# Substitutions in a minibinder against an Eikenella isochorismatase-like protein

The target was an isochorismatase-like domain-containing protein from Eikenella, or possibly one domain of it.

Target sequence: MKKTVLLVIDTQQALLDMGAYRGAEMLGAIGRMLLAARTHGREVIYVRHNEADSPFAPNSHGWQIAAAVAPQVGEKVVDKWYNSAFRGTDLLDYLRGNGVERLVVVGMMTEYCVEATVRAASDLGFEVILPEGANSTLDNGRWSAKELYEHHNFDIMRGRFAAMPSVDETVALLSD

Starting binder sequence: MFEEFEELIDDKEERKKYIEYENVYKDVDLSDEELKILLKEFLQYLEQQGGSSSSKKLKEFLKK

The predicted pose of the binder on its target:
Amino acid sequence: MKKTVLLVIDTQQALLDMGAYRGAEMLGAIGRMLLAARTHGREVIYVRHNEADSPFAPNSHGWQIAAAVAPQVGEKVVDKWYNSAFRGTDLLDYLRGNGVERLVVVGMMTEYCVEATVRAASDLGFEVILPEGANSTLDNGRWSAKELYEHHNFDIMRGRFAAMPSVDETVALLSD
Amino acid sequence: MFEEFEELIDDKEERKKYIEYENVYKDVDLSDEELKILLKEFLQYLEQQGGSSSSKKLKEFLKK
Repeated sequence: MKKTVLLVIDTQQALLDMGAYRGAEMLGAIGRMLLAARTHGREVIYVRHNEADSPFAPNSHGWQIAAAVAPQVGEKVVDKWYNSAFRGTDLLDYLRGNGVERLVVVGMMTEYCVEATVRAASDLGFEVILPEGANSTLDNGRWSAKELYEHHNFDIMRGRFAAMPSVDETVALLSD
Repeated sequence: MFEEFEELIDDKEERKKYIEYENVYKDVDLSDEELKILLKEFLQYLEQQGGSSSSKKLKEFLKK
């Protein structure tokens, strides 16, 4: 079996407070995968976005990873300042140094940090699993969050940069 | 066990966070062992946030 990490992207209070599309369902999906990963010895890595003078300012309320899906003691937390989790971080060196071959990517936002990270991981040679319903986004004033979610997941990422199984199938994968 | 654990949380804000946490798993079919794991993870979260006045009671509850 391929060595697999669950990568939880920017699931921070600021984005949830803004009313993420199907946010409760996304958090439920992430919680199920966390339980499976932790119970079966799969590593969980968190990515946390930082931006001065914003709701993502370090140590602000909005910067905190949501309590519902918070990291446990000993789980790696990668702080980043750009969209891709790989840019300016130790993530790539860490993953390669540990022989990681496959990433299950979840979190926010679909068309920004999630997609930037998924595309980069694919180009870097990782197998990428992007479970249906485990990422989300916001209305952007021009497009609804639903339209953005569907277009970026189903028309762009699925089959090109990531496989896109159900949450149930991903829980089974993490439990194997 | 979710309800019994909630009753032991004295702090209003911690209880609110617990309810949000519980809602994540309300539709998940959990064994007693899995439920204890989740409750221990929530207690650990509270301790990471600077500690909890309910920590001793919650730890004792989870030993049962």

Every structure and outcome described here comes from prediction rather than measurement.

## Y25L and Y45F

The first mutant combined Y25L with Y45F, and predicted affinity fell below that of the starting design. Binder Tyr25, in helix 2, had rested on target Gly31, while Tyr45, in helix 3, lay against target Ala67 and Ala70. Such small residues leave room for a broad ring, which leucine may have replaced poorly. The mutant could not be placed reliably, however, so neither substitution could be singled out.

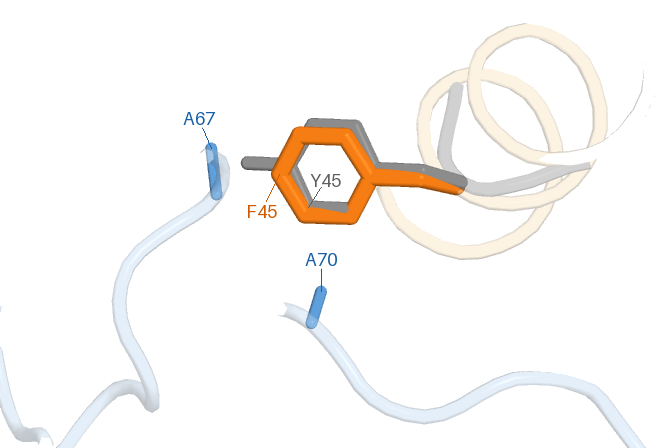
Y45F laid onto the earlier pose, with the old side chain in gray, the new one in orange and target Ala67 and Ala70 in blue. These views use one predicted model apiece and draw its polar contacts as dashes; only those that persist from model to model count as bonds in the text.

## Y21S and V24Q

With Y21S and V24Q, predicted affinity also fell. In helix 2 of the starting binder, Tyr21 had touched target Ala68, and Val24 had met target Leu27 and Ala68. Polar side chains probably suited this nonpolar patch less well, although the mutant's own contacts were uncertain.

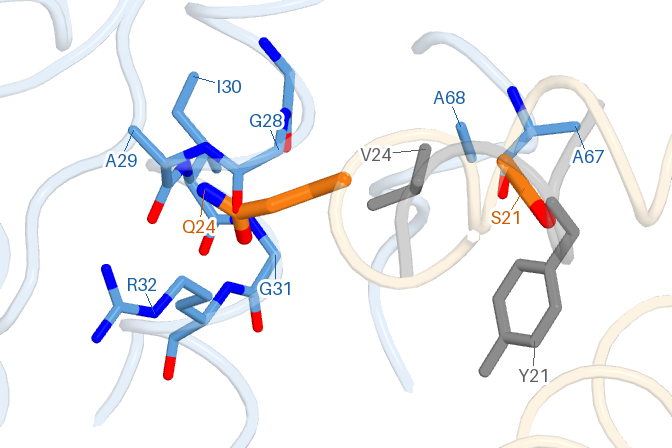
V24Q and Y21S overlaid on the earlier pose, near target Leu27 and Ala68.

## V24Y and Y45R

Pairing V24Y with Y45R made predicted affinity fall sharply, and the starting design was retained. No dependable binding mode emerged. Tyrosine may have been too bulky for the place binder Val24 occupied against target Leu27 and Ala68, while arginine brought a charge to the position that had covered target Ala67 and Ala70.

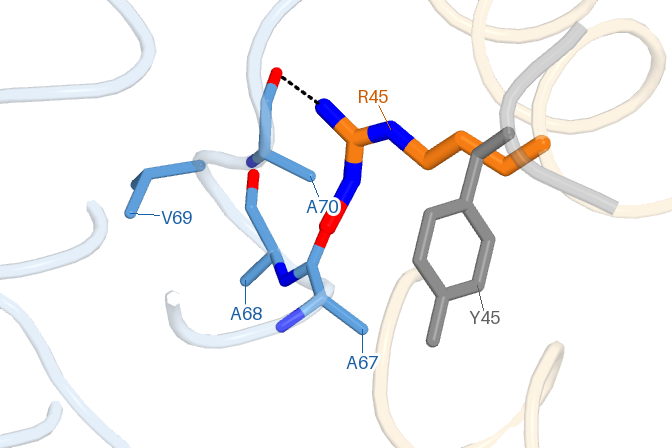
Y45R beside target Ala67, Ala68, Val69 and Ala70.

## Y21F and Q44D

The substitutions Y21F and Q44D produced a large rise in predicted affinity, making this mutant the best design so far. Binder Phe21 kept the contact with target Ala68. In helix 3, Gln44 had hydrogen-bonded to target Gln72 and touched Val73, whereas Asp44 made no persistent contact.

The binder also shifted, bringing its Tyr25 against target Ala68 and its Phe42 against target Ala67. The new seating may have outweighed the lost hydrogen bond, but either substitution could have caused it. Both were carried forward.

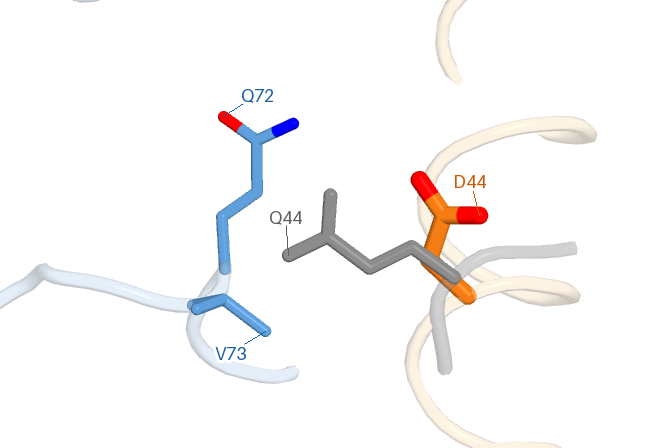
Q44D with target Gln72 and Val73.

## Y45F and Q49K

Predicted affinity fell when Y45F and Q49K were added to that design. Binder Phe45 still covered target Ala67 and Ala70, but lacked the hydroxyl through which Tyr45 had bonded to the backbone of target Ile65. Farther along helix 3, Lys49 formed a hydrogen bond to target Gln64, which Gln49 had only grazed. A bond from a flexible lysine may have been poor compensation for one from a well-seated ring.

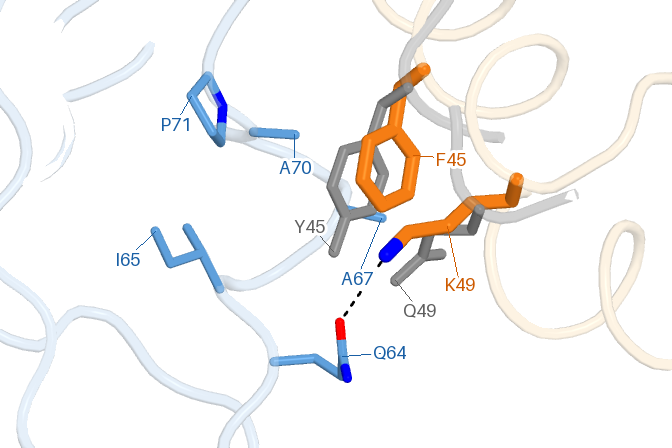
Y45F and Q49K near target Gln64, Ile65, Ala67 and Ala70.

## E20L and Q48L

The mutant carrying E20L and Q48L showed a fall in predicted affinity. Binder Glu20, in helix 2, had hydrogen-bonded to target Gln13 while lying near the like charge of target Asp17. Leucine removed both the repulsion and the bond. In helix 3, Leu48 scarcely reached target Val73, against which Gln48 had rested. A new contact between binder Leu30 and target Leu35 apparently did not offset these losses.

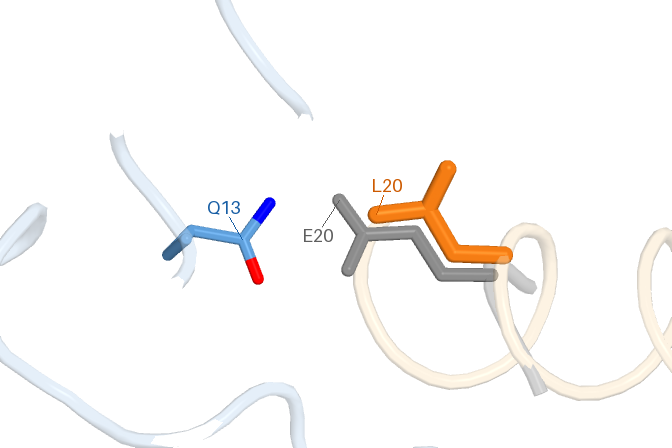
E20L next to target Gln13.

## Y25I and Y45E

Introducing Y25I and Y45E caused a steep fall in predicted affinity. In the best design so far, binder Tyr25 and Tyr45 each combined packing with a hydrogen bond to the target backbone, at Ala68 and Ile65 respectively. The mutant's position was unresolved, but isoleucine cannot make such a side-chain bond, and glutamate was probably a poor partner for target Ala67 and Ala70.

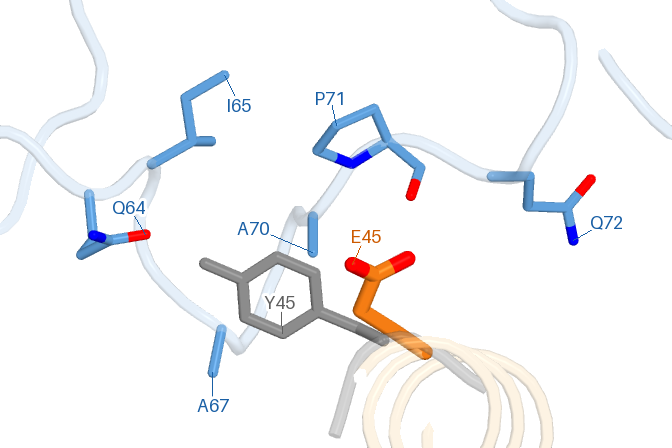
Y45E among target Ile65, Ala67, Ala70 and their neighbors.

## E20R and V24A

After E20R and V24A, predicted affinity fell far below that of the best design so far, and the modelled complex became unreliable. Arginine at binder position 20 might have attracted target Asp17, but it replaced the glutamate that bonded to target Gln13. Alanine at position 24 may have been too short to span target Leu27 and Ala68 as valine had.

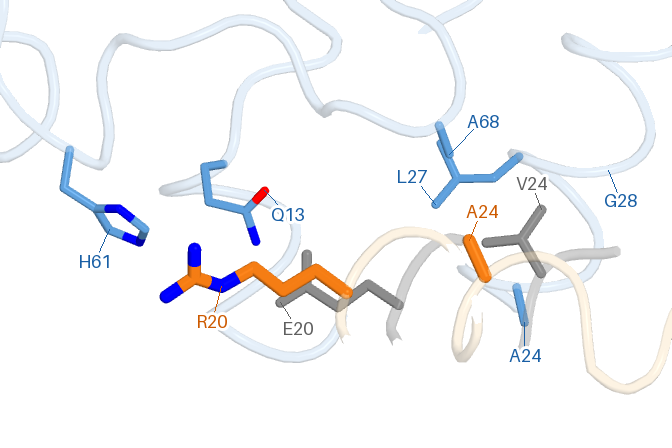
V24A and E20R with target Gln13, Leu27 and Ala68.

## V28M and F42D

A large fall in predicted affinity followed V28M and F42D. Val28, in the binder loop between helices 2 and 3, had leaned on target Arg32, and Phe42 on target Ala67. No trustworthy arrangement was found for the mutant. A longer loop side chain and a carboxylate facing a methyl group were both plausible liabilities.

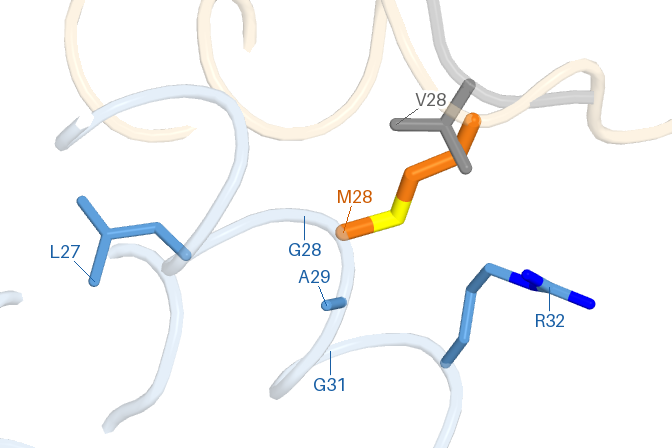
V28M superimposed on the earlier pose, near target Gly28, Gly31 and Arg32.

## K17I and E41Y

With K17I and E41Y, predicted affinity rose, and both passed into the new best design so far. Binder Glu41, in helix 3, had formed a salt bridge with target Arg38. Tyr41 gave this up but still lay against target Arg38 and Gln72, whose flat end groups can suit an aromatic ring. In helix 2, Ile17 only brushed target Ala67, where Lys17 had made fuller contact.

Elsewhere, binder Gln48 gained a hydrogen bond to the backbone of target Pro71, and binder Phe42 left target Ala67. The salt bridge thus appeared dispensable, though the gain could not be assigned to one substitution.

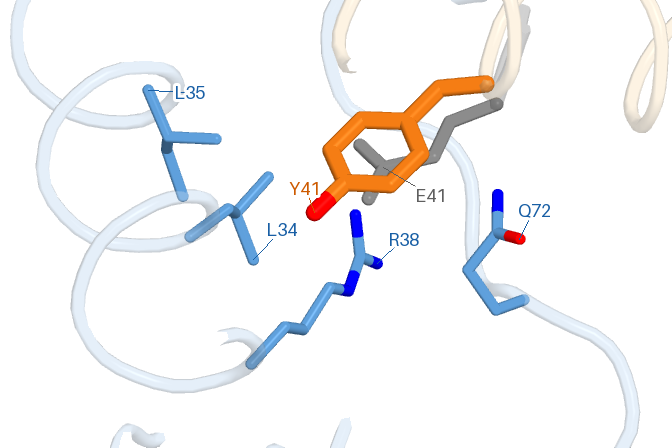
E41Y with target Leu34, Leu35, Arg38 and Gln72.

## F21L and Y25R

Predicted affinity fell greatly with F21L and Y25R. Binder Phe21 and Tyr25 had both met target Ala68, with Tyr25 also bonding to its backbone and covering target Gly31. The new contacts could not be established, but losing both rings probably removed much of the flat surface that helix 2 presented.

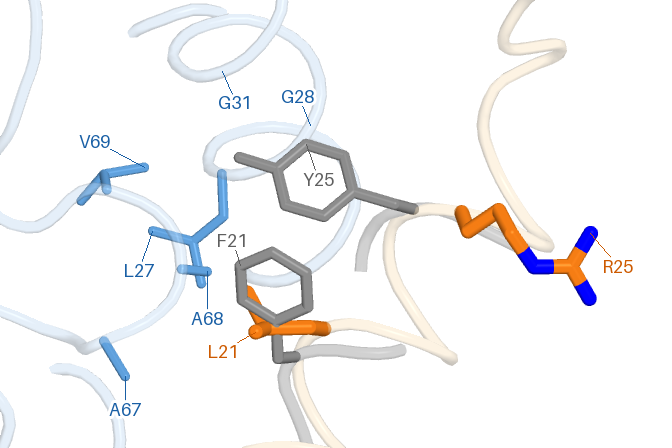
Y25R and F21L laid onto the earlier pose, beside target Gly31 and Ala68.

## Y25I and I37L

Combining Y25I with I37L likewise brought a steep fall in predicted affinity, leaving the binding mode in doubt. Binder Ile37, in helix 3, had touched target Leu35, and leucine preserved its nonpolar character. Loss of the Tyr25 ring and its bond to target Ala68 seemed the likelier cause, although Y25I was never tested alone.

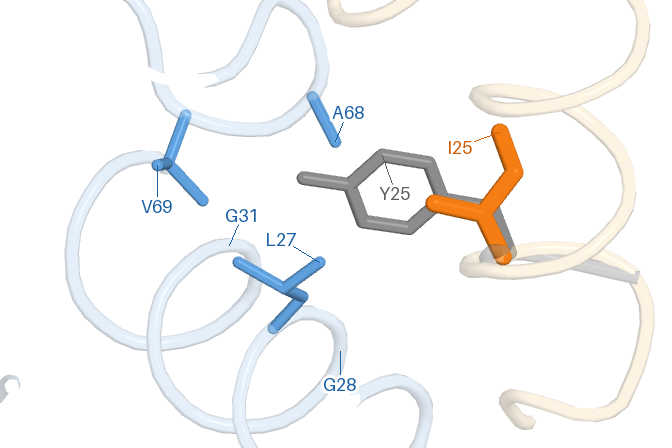
Y25I overlaid on the earlier pose, near target Gly28, Gly31 and Ala68.

## V28W and E34L

For V28W with E34L, predicted affinity fell by a wide margin. Binder Val28 had contacted target Arg32, and Glu34, in helix 3, had contacted target Leu35. Leucine seemed a reasonable partner for the latter, so crowding by tryptophan was one possible explanation, but there was no reliable structure to support it.

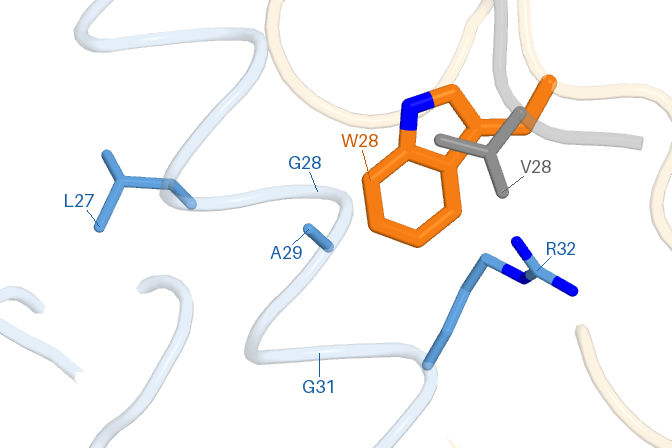
V28W placed on the earlier pose, with target Gly28, Gly31 and Arg32.

## V28A and D44E

The pair V28A and D44E gave another large fall in predicted affinity, with no clear placement of the binder. Alanine offered less surface than binder Val28 for contact with target Arg32. Glutamate lengthened binder Asp44, which had hardly reached target Gln72, and may have carried its charge closer to the interface.

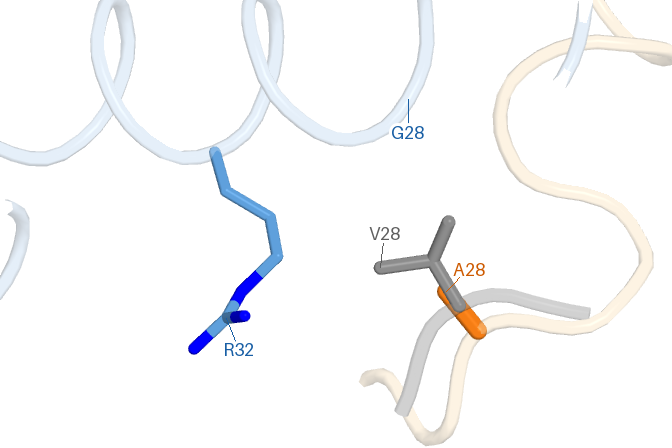
V28A superimposed on the earlier pose, beside target Gly28 and Arg32.

## V24Y and D44I

When V24Y was paired with D44I, predicted affinity fell sharply and the contacts became uncertain. Binder Asp44 had only skimmed target Gln72, whereas Val24 had sat against target Leu27 and Ala68. Both mutants containing Tyr24 fared very poorly, suggesting limited room there, although each carried a second substitution.

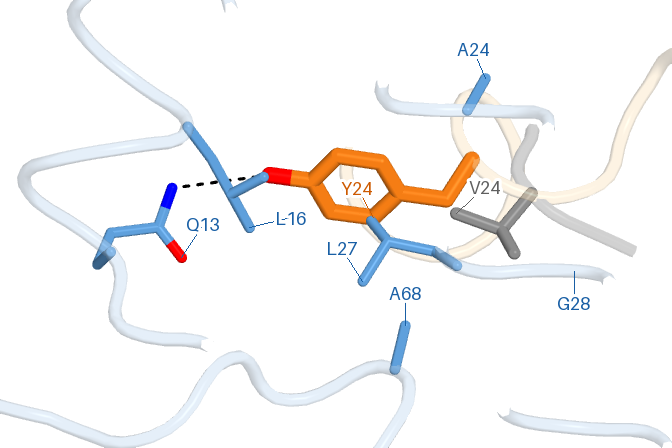
V24Y among target Leu16, Ala24, Leu27 and Ala68.

## L30Q and Y45I

Predicted affinity fell steeply on introducing L30Q and Y45I. Leu30, in the binder loop, had no lasting target contact, while Tyr45 covered target Ala67 and Ala70. The mutant could not be positioned with confidence. Branched isoleucine may have fitted the alanines poorly, or glutamine may have disturbed the loop.

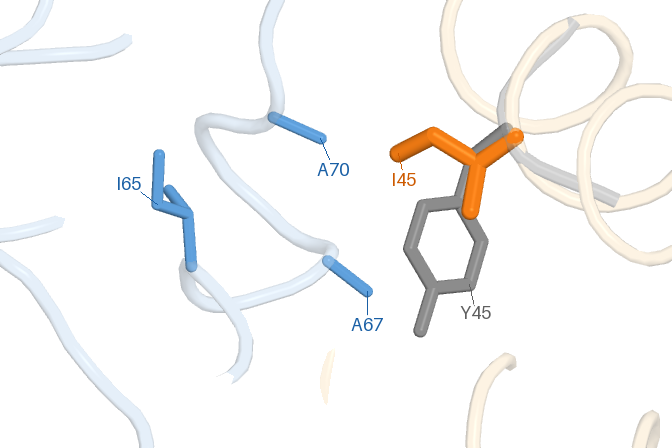
Y45I laid onto the earlier pose, near target Ile65, Ala67 and Ala70.

## F21Y and D44N

F21Y and D44N left predicted affinity essentially unchanged, and neither was kept. Binder Tyr21 touched target Ala67 as well as Ala68, and Asn44 turned a marginal contact with target Gln72 into a hydrogen bond. The contacts did not explain why these additions brought no benefit.

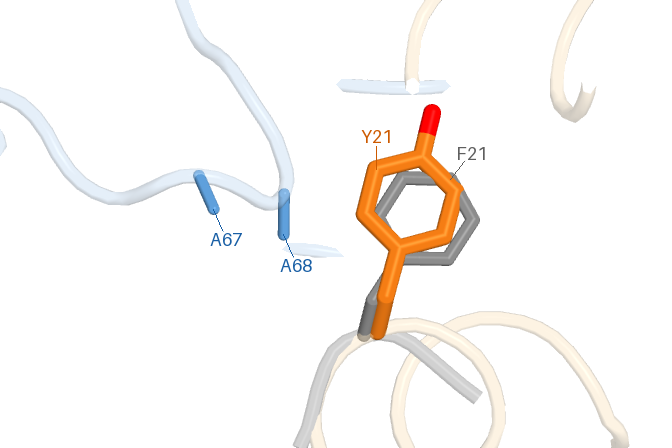
F21Y with target Ala67 and Ala68.

## L35K and I37M

The binder substitutions L35K and I37M made predicted affinity rise, and both were retained. Binder position 35, in helix 3, made no steady target contact as either leucine or lysine, while Met37 kept the contact that Ile37 had made with target Leu35. Binder Leu38 and Tyr41 now also met that leucine, and binder Tyr25 reached target Gly28. Flexible methionine may have let the helices settle closer, or lysine may have better suited a position outside the interface.

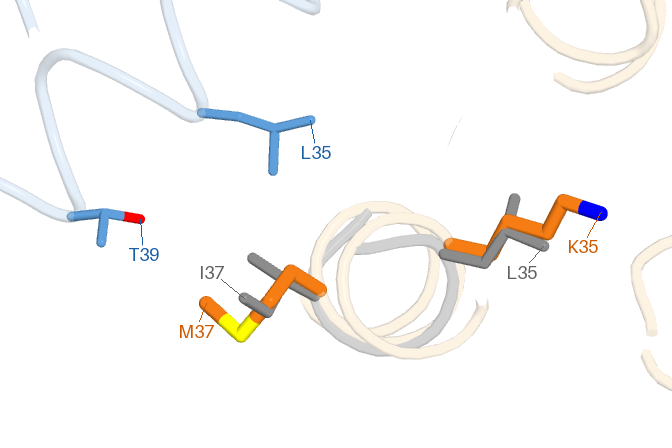
I37M and L35K with target Leu35 and Thr39.

## The resulting design

The best design overall carried K17I, Y21F, L35K, I37M, E41Y and Q44D. Its predicted affinity was far above that of the starting design, and its interface was modelled with confidence.

Final binder sequence: MFEEFEELIDDKEERKIYIEFENVYKDVDLSDEEKKMLLKYFLDYLEQQGGSSSSKKLKEFLKK

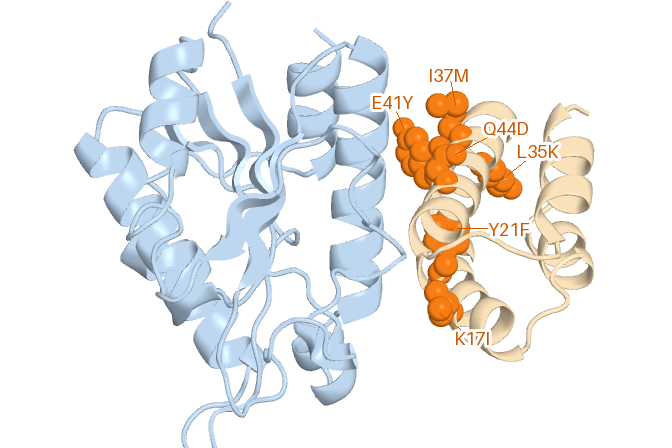
The whole final complex, with the target in pale blue, the binder in pale orange and the side chains that differ from the start as orange spheres.

## What the target wants from a binder

The predictions favored aromatic rings over the target's glycines and alanines. Binder position 21 accepted phenylalanine or tyrosine against target Ala68. Tyrosine was preferred at position 25, where it covered target Gly28, Gly31 and Ala68 and bonded to the backbone, and at position 45, over target Ala67 and Ala70. Compact valines suited binder position 24, against target Leu27 and Ala68, and position 28, against target Arg32.

Along helix 3, the favored arrangement gathered binder Glu34, Met37, Leu38 and Tyr41 around target Leu35, with Tyr41 extending to target Arg38 and Gln72. Binder Gln48 supplied a hydrogen bond to the backbone of target Pro71 and rested on Val73. Position 44 needed no firm contact and accepted a short polar side chain, aspartate or asparagine.

Because substitutions came in pairs, these preferences remain inferences. Within that limit, the predictions argued against putting nonaromatic residues at binder positions 21, 25 or 45, removing the Tyr45 hydroxyl, enlarging or shrinking the two valines, and exchanging the polar residues at positions 20 and 48 for leucine.